# Tuning a minibinder against a Prevotella phosphopantetheinyl transferase domain

The surface this binder covers is built from helices, strands and loops. A tryptophan, an isoleucine and tyrosines offer nonpolar contact, while charged side chains and exposed backbone supply polar partners. It belongs to a 4'-phosphopantetheinyl transferase domain-containing protein from Prevotella.

Target sequence: MRSSINYPAKDVVLGVLEIAIGREAEKQGEIELLRQMLGYDVVLIHNKDGKPFIKGYNISISHTKGFVAILLSRHLQVGIDIEYHSDRIQKIAQRFLRSDEKYTLTSDLLTVWCAKEAVYKLFSEQHLTYQEMKVDVMNRQLLNLKTNVIIDFVLSVYSKYIMVTCWRNNKKRV

Starting minibinder, 74 residues: MDSSALDRSVQGQAVRKFGIDLDELEEFLEDNGLREADSAQIYELVEKYMKKNYSGFSEKDVDNLFHFVFRKFR

A model of the two together, with the target as the first chain:
Amino acid sequence: MRSSINYPAKDVVLGVLEIAIGREAEKQGEIELLRQMLGYDVVLIHNKDGKPFIKGYNISISHTKGFVAILLSRHLQVGIDIEYHSDRIQKIAQRFLRSDEKYTLTSDLLTVWCAKEAVYKLFSEQHLTYQEMKVDVMNRQLLNLKTNVIIDFVLSVYSKYIMVTCWRNNKKRV
Amino acid sequence: MDSSALDRSVQGQAVRKFGIDLDELEEFLEDNGLREADSAQIYELVEKYMKKNYSGFSEKDVDNLFHFVFRKFR
Repeated sequence: MRSSINYPAKDVVLGVLEIAIGREAEKQGEIELLRQMLGYDVVLIHNKDGKPFIKGYNISISHTKGFVAILLSRHLQVGIDIEYHSDRIQKIAQRFLRSDEKYTLTSDLLTVWCAKEAVYKLFSEQHLTYQEMKVDVMNRQLLNLKTNVIIDFVLSVYSKYIMVTCWRNNKKRV
Repeated sequence: MDSSALDRSVQGQAVRKFGIDLDELEEFLEDNGLREADSAQIYELVEKYMKKNYSGFSEKDVDNLFHFVFRKFR
């Protein structure tokens, strides 16, 4: 299986693993990718809301067709989402866009969708709705309207999918 | 007695409103290609599930269940 491990920031580890299609391949892929990222086996658990946990790390996991991606940090909250390229996102744009989000291109819509999913995971305890998040695609920023916090995100574009990653320091809240 | 924070959230409203059996929903999604679907195709699956099993639901109900599915099963 083909994988990559990157360090996009201090205390942030990003892993992506190519996997077979299916529920079991996703489960095995998560465990294998974590082993590669950490250098040892870990116990991965999920709470009632489906949120993943491992000992000693903040974790975010995302799958798209044929890939699993994991973002880890010892101290930072993290969020990740991956979505493969498809014009079908056009069909559901109105389900996740705010009225003041004036995006029409597939690439912009995928970015908005991916960013909202990643930031939801970053602030998972807030259970943000799509309307509570306003995305600025040009500046790679998302405004959390529930808290008025602005989150920078990183967009990475690959041949088959896009990826959004984000992280923040919990202790920077006043 | 205890329900998860997701179950009590806006995203969980459709599950509560219709008493959706989560095991049945998960089986339906898996049987209809959840792991191969993009986000738009997942929305279509959720809408199909609602149409097959319930009546009197709104677009908002479908939207809430769609978001719930991403939290719970993705």

All structures and binding effects here are computed predictions, not experimental findings. Each candidate is made from the best design so far, called the parent, and compared with it. Mutations always refer to the binder.

## 1. p.Arg35Leu

The predicted interface for p.Arg35Leu is likely on a par with the parent's. Binder loop residue Arg35 lies against target Gly22 and Arg23 and forms a salt bridge with target Glu26. Leucine keeps the packing but removes both the bridge and the like-charge approach to Arg23, so the effects may cancel. The parent stays.

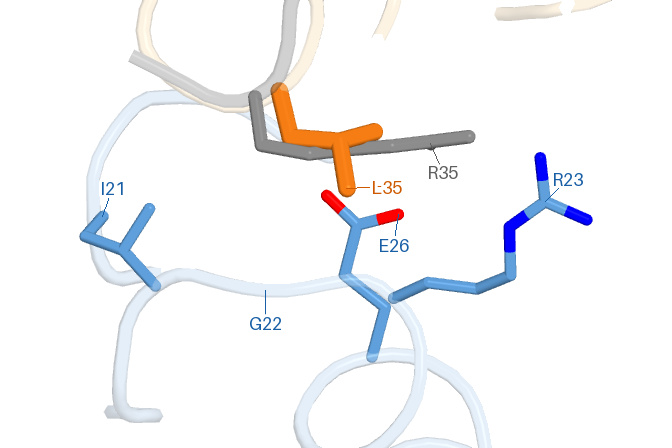
The p.Arg35Leu site, with the old side chain gray, the new one orange, and target Ile21, Gly22, Arg23 and Glu26 blue. In every panel, a dashed line is a polar contact in that particular model; the text counts only contacts that most of the models share.

## 2. p.Phe66Asn/p.Arg71Lys

According to the structural model, p.Phe66Asn/p.Arg71Lys leaves binding about the same. Both positions sit in binder helix 4. Phe66 rests on target Ile92 and Trp113, whereas asparagine only grazes Trp113 and Tyr130. Lys71 stays against target Tyr120 and reaches Asp49, but lacks arginine's salt bridge to Glu117. The contacts do not explain why these losses are tolerated, and neither mutation is kept.

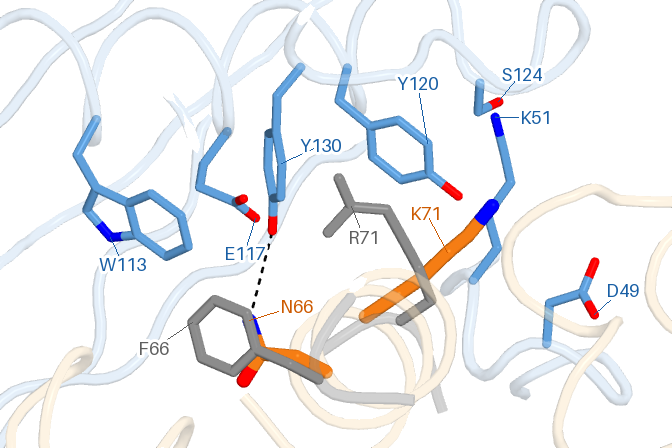
The p.Phe66Asn/p.Arg71Lys pair with target residues including Asp49, Trp113, Glu117 and Tyr120.

## 3. p.Phe70Ile

For p.Phe70Ile, the model predicts improved binding. This helix 4 position meets target Trp113 both before and after the swap. The smaller, branched isoleucine may fit the indole ring more comfortably, though the contacts alone do not settle it. The gain comes despite binder Asp38 approaching the like-charged target Glu83. This candidate becomes the parent.

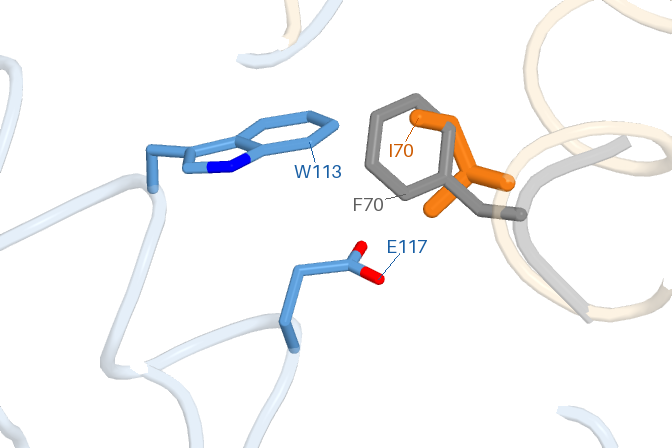
The p.Phe70Ile site beside target Trp113 and Glu117.

## 4. p.Gln11Phe/p.Arg35Leu

The computed verdict on p.Gln11Phe/p.Arg35Leu is an equivalent binder. In binder helix 1, Gln11 hydrogen-bonds to the backbone of target Leu128; phenylalanine cannot, and leans on Thr129 instead. Leu35 again keeps the loop's packing while shedding attraction and repulsion alike. The exchanges bring no apparent net benefit, and the parent stands.

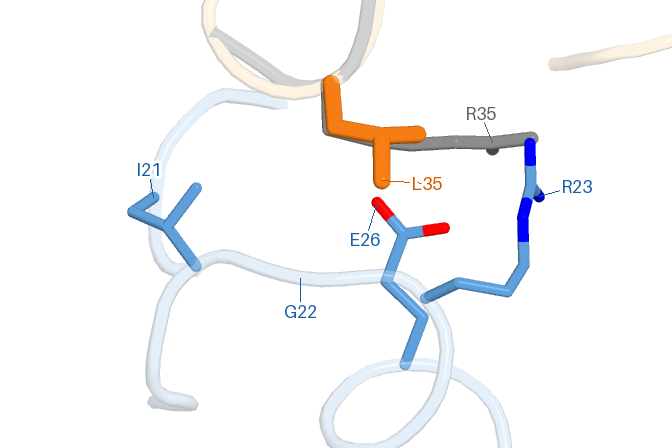
The p.Arg35Leu mutation with target Ile21, Gly22, Arg23 and Glu26.

## 5. p.Asp2Trp

The modelled interaction of the p.Asp2Trp variant keeps the strength of the parent. Asp2, in the binder's N-terminal loop, only brushes target Lys48, and tryptophan finds no lasting partner. A large nonpolar side chain presumably adds little with nothing to rest against. It is not retained.

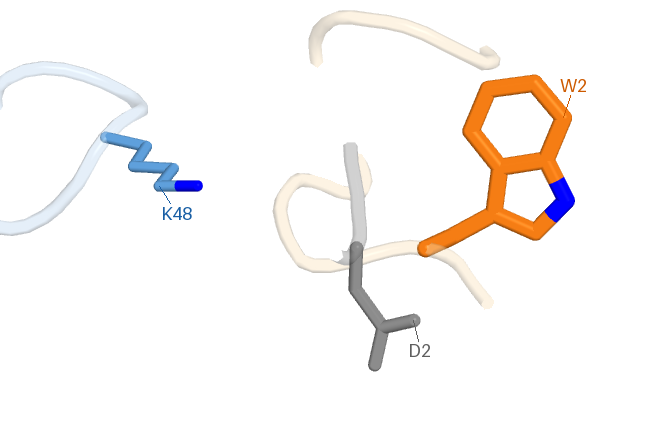
The p.Asp2Trp site with target Lys48.

## 6. p.Tyr43Glu/p.Phe66Trp

The predicted interface for p.Tyr43Glu/p.Phe66Trp is likely far worse than the parent's. In binder helix 3, Glu43 preserves tyrosine's contact with target Ile92 and Arg95 and adds a salt bridge to the latter. Trp66 keeps phenylalanine's partners, target Ile92 and Trp113, and also reaches Arg95. Meanwhile, packing is lost between binder Glu59 and target Arg95, and between binder Ala5 and target His127.

These contacts hardly account for so large a drop. Placing a charge beside Ile92 may be costly, or the larger ring may crowd the site, but neither mutation can be blamed alone. Both are dropped.

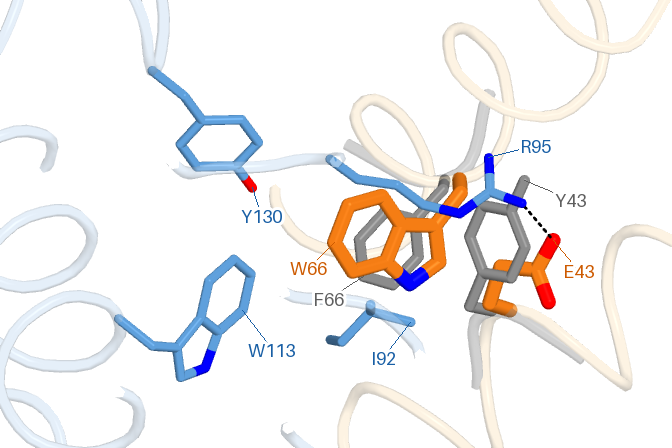
The p.Tyr43Glu/p.Phe66Trp pair with target Ile92, Arg95, Trp113 and Tyr130.

## 7. p.His67Gln/p.Arg71His

According to the structural model, p.His67Gln/p.Arg71His increases binding. In binder helix 4, Gln67 keeps histidine's contact with target Tyr130 and adds a hydrogen bond to the backbone of Leu128. His71 replaces the salt bridge to target Glu117 with a hydrogen bond, staying against Tyr120 but leaving Tyr130, which binder Phe66 now touches.

A flexible amide suits exposed backbone, and a compact ring may suit the space beside Tyr120, though their contributions cannot be separated. Both mutations join Ile70 in the parent.

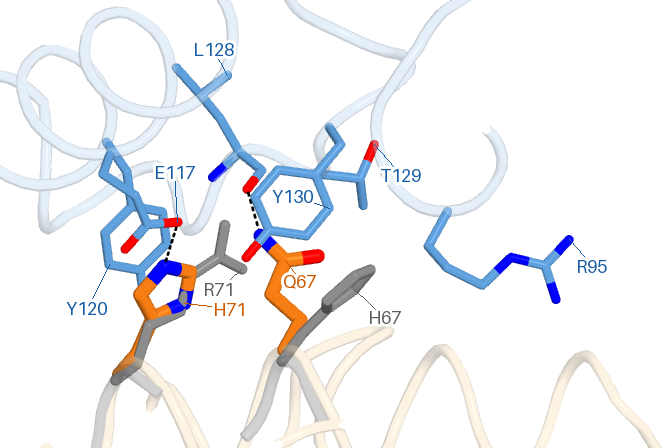
The p.His67Gln/p.Arg71His pair with target residues including Glu117, Tyr120, Leu128 and Tyr130.

## 8. p.Ser39Pro

For p.Ser39Pro, the model predicts improved binding. Ser39, at the start of binder helix 3, hydrogen-bonds to target Glu83 and Trp113 and rests on the tryptophan. Proline gives up those bonds and sits against both residues. Its rigid ring is often comfortable at the start of a helix, so it may steady the backbone while offering Trp113 a compact nonpolar surface. Pro39 is carried forward.

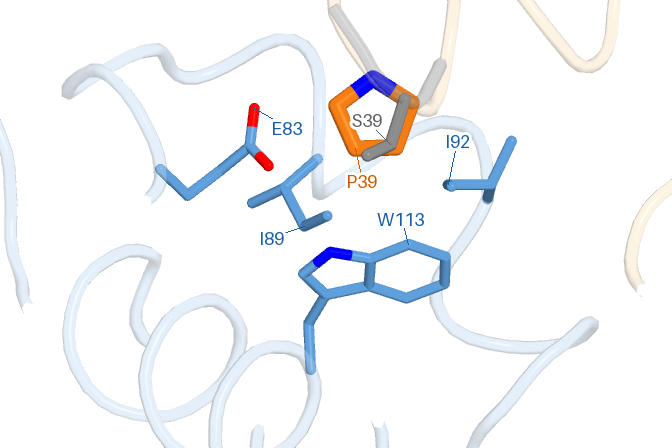
The p.Ser39Pro site with target Glu83, Ile89, Ile92 and Trp113.

## 9. p.Lys52Glu

The computed verdict on p.Lys52Glu is an equivalent binder. Neither side chain at this helix 3 position makes sustained contact with the target, which probably explains why reversing the charge matters so little. The parent keeps Lys52.

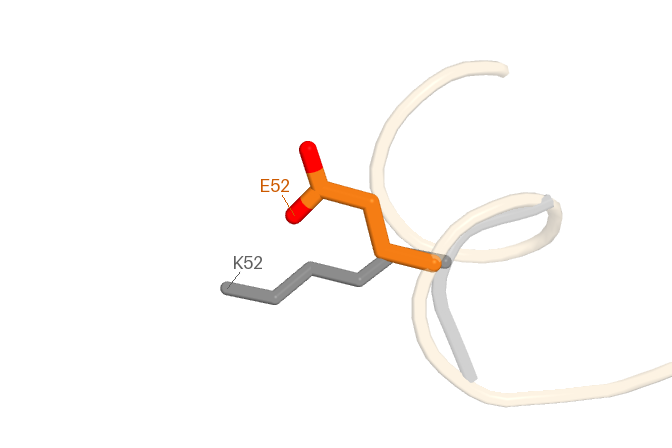
The p.Lys52Glu site, with no target residue near enough to draw.

## 10. p.Ala5Glu

The modelled interaction of the p.Ala5Glu variant is about as strong as the parent's. Ala5, in the binder's N-terminal loop, touches target His127. Glutamate adds a hydrogen bond to that histidine, while its backbone bonds to target Asp49. Such bonds may barely repay the cost of displacing water, and the mutation is left behind.

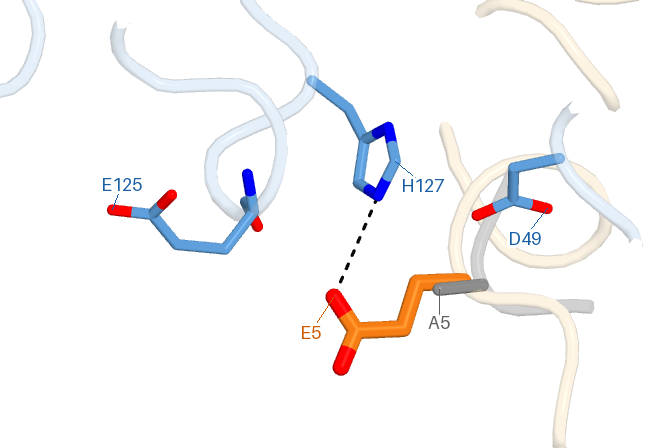
The p.Ala5Glu site with target Asp49, Glu125 and His127.

## 11. p.Pro39His

The predicted interface for p.Pro39His is likely worse than the parent's. Histidine restores the hydrogen bonds to target Glu83 and Trp113 that serine made at the head of helix 3. Contacts shift elsewhere: binder Ala40 gains target Lys91, for example, while binder Glu26 loses its salt bridge to target Arg23 and binder Glu36 leaves target Ile21. Since proline outranks both serine and histidine, shape and rigidity seem to matter more here than hydrogen bonding. Pro39 stays.

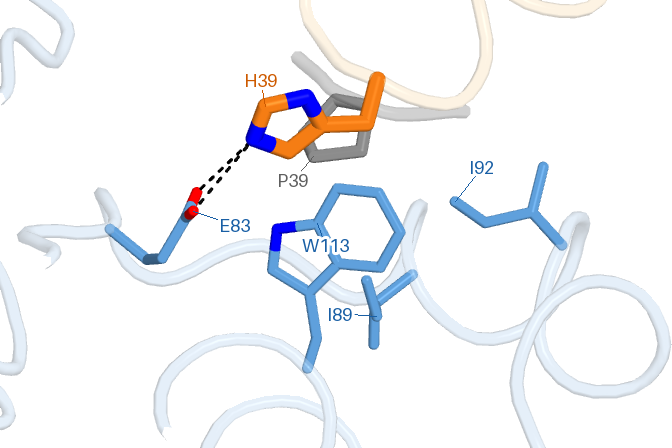
The p.Pro39His site with target Glu83, Ile89, Ile92 and Trp113.

## 12. p.Leu6Asn

According to the structural model, p.Leu6Asn leaves binding essentially unaffected. Binder loop residue Leu6 lies against target Asp49 and bonds to it through the backbone. Asparagine keeps the contact and bonds through its side chain, apparently an even trade. The parent is unchanged.

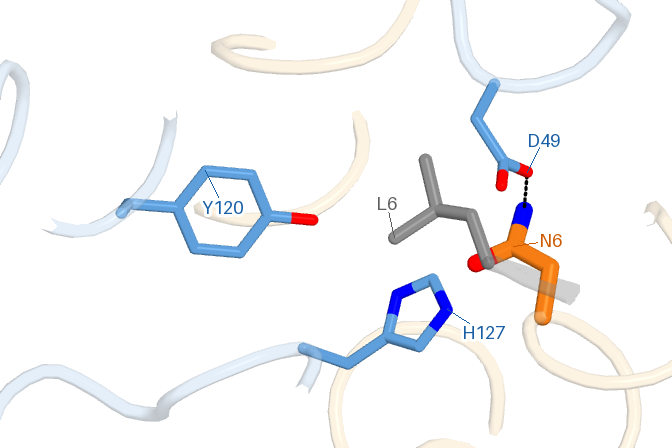
The p.Leu6Asn site with target Asp49, Tyr120 and His127.

## 13. p.Glu36Arg

For p.Glu36Arg, the model predicts largely unaltered binding. Glu36, in the loop before binder helix 3, rests on target Ile21, which arginine scarcely reaches. Neither forms a salt bridge with the target, suggesting that charge counts for little here. Glu36 remains.

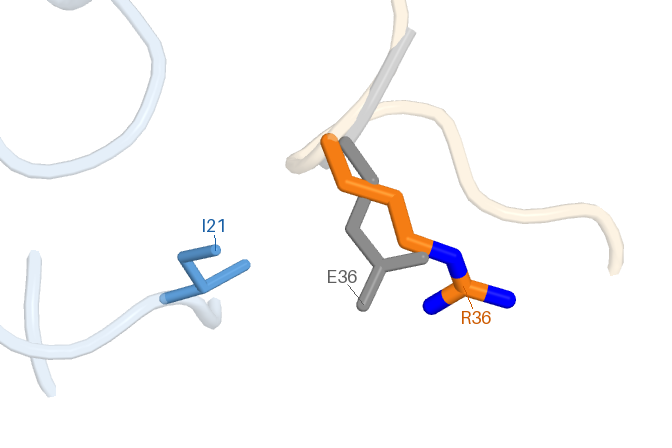
The p.Glu36Arg site beside target Ile21.

## 14. p.Arg35Tyr

The computed verdict on p.Arg35Tyr is a comparable binder. Tyrosine preserves this loop's contact with target Gly22 and Arg23, without arginine's repulsion or its bridge to target Glu26. Binder Arg74 switches its own salt bridge from target Glu83 to that glutamate, perhaps compensating. The mutation is not adopted.

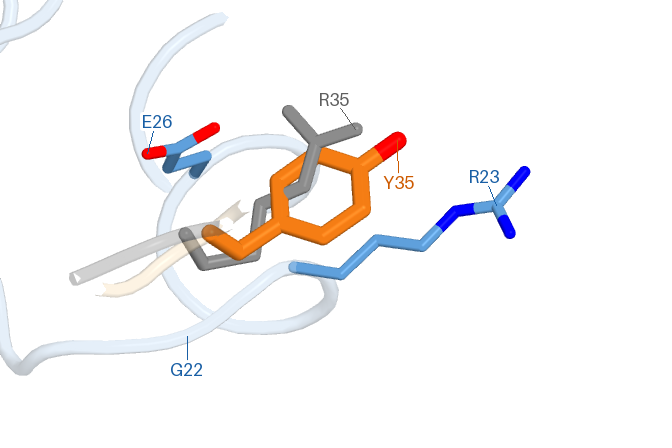
The p.Arg35Tyr site with target Gly22, Arg23 and Glu26.

## 15. p.Arg35Ile

The modelled interaction of the p.Arg35Ile variant roughly matches the parent's in strength. Isoleucine lies against target Gly22, Arg23 and Glu26, but arginine's charge interactions vanish, as does the bridge from binder Glu26 to target Arg23. Every side chain tried at this loop position covers the same spot, which may be all it needs. Arg35 stays.

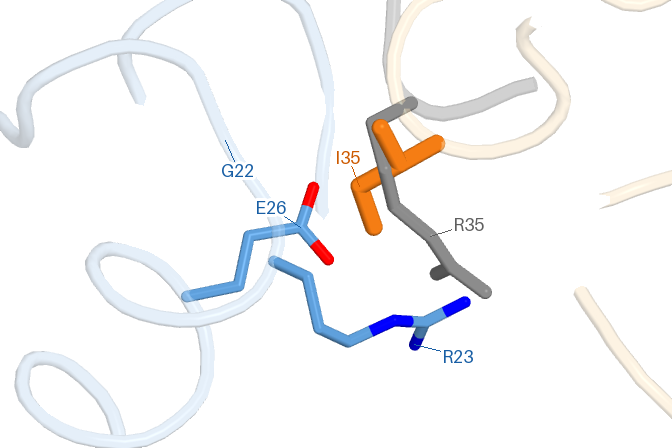
The p.Arg35Ile site with target Gly22, Arg23 and Glu26.

## 16. p.Leu6Asp

The predicted interface for p.Leu6Asp is likely level with the parent's. The binder loop loses leucine's packing and backbone bond to target Asp49. Aspartate forms a salt bridge with target Lys48 but puts negative charge near Asp49, so gain and cost plausibly balance. Leu6 is retained.

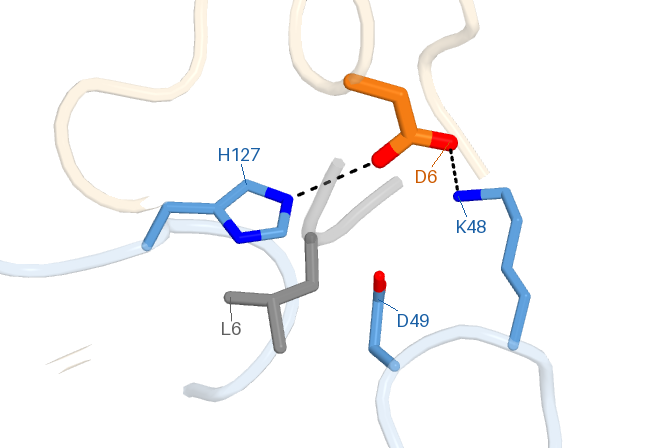
The p.Leu6Asp site, with the old binder overlaid on the new pose, beside target Lys48, Asp49 and His127.

## 17. p.Met1Val

According to the structural model, p.Met1Val makes little difference to binding. The binder's first residue only skims target Lys48 as methionine and has no stable partner as valine, so there is probably little to lose. The parent stands.

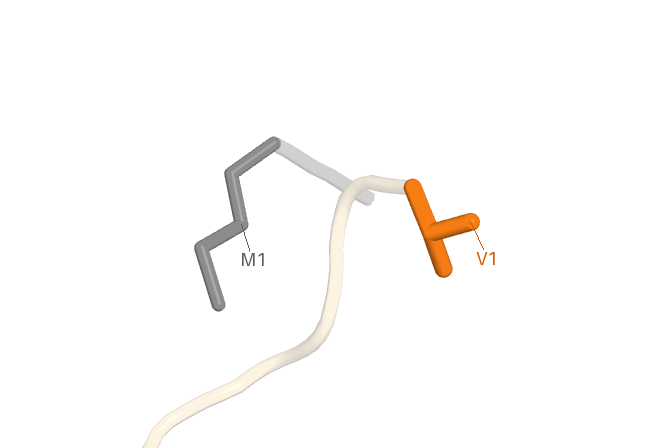
The p.Met1Val site, with the old binder overlaid on the new pose and no target residue near enough to draw.

## What this target wants from a binder

The best design is candidate 8, carrying p.Ser39Pro/p.His67Gln/p.Phe70Ile/p.Arg71His. Its predicted binding is far better than the starting design's, and its interface is modelled with confidence.

Final sequence: MDSSALDRSVQGQAVRKFGIDLDELEEFLEDNGLREADPAQIYELVEKYMKKNYSGFSEKDVDNLFQFVIHKFR

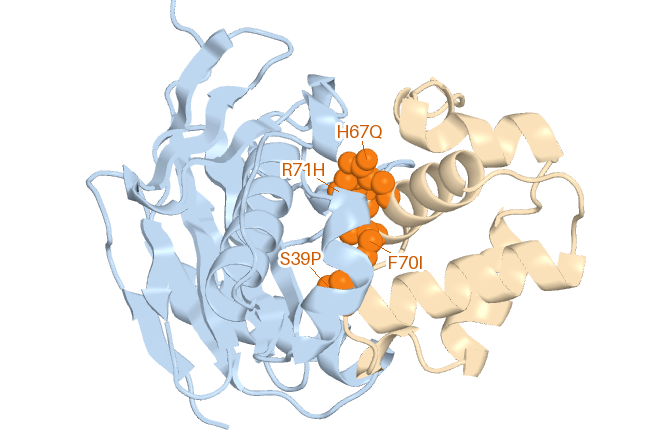
The final complex, with the target pale blue, the binder pale orange, and side chains that differ from the start as orange spheres.

The predictions favor an interface carried by binder helices 3 and 4. Target Trp113 is best served by compact nonpolar side chains, proline at binder position 39 and isoleucine at 70, while binder Ala40, Tyr43 and Phe66 cover target Ile92. Beside that patch, binder Gln67 and His71 are favored as a pair, hydrogen-bonding to the target's Leu128 backbone and Glu117 side chain. Acidic residues meet the surrounding arginines: binder Asp38 pairs with target Arg88, and binder Glu59 and Asp63 with target Arg95, although no candidate mutates them.

Binder positions 1, 2, 5, 6, 35, 36 and 52 accept the substitutions tried without predicted benefit. The models argue against histidine at 39, and strongly against combining glutamate at 43 with tryptophan at 66. Around target Trp113 and Ile92, they appear to favor a close fit over extra bulk or additional polar bonds.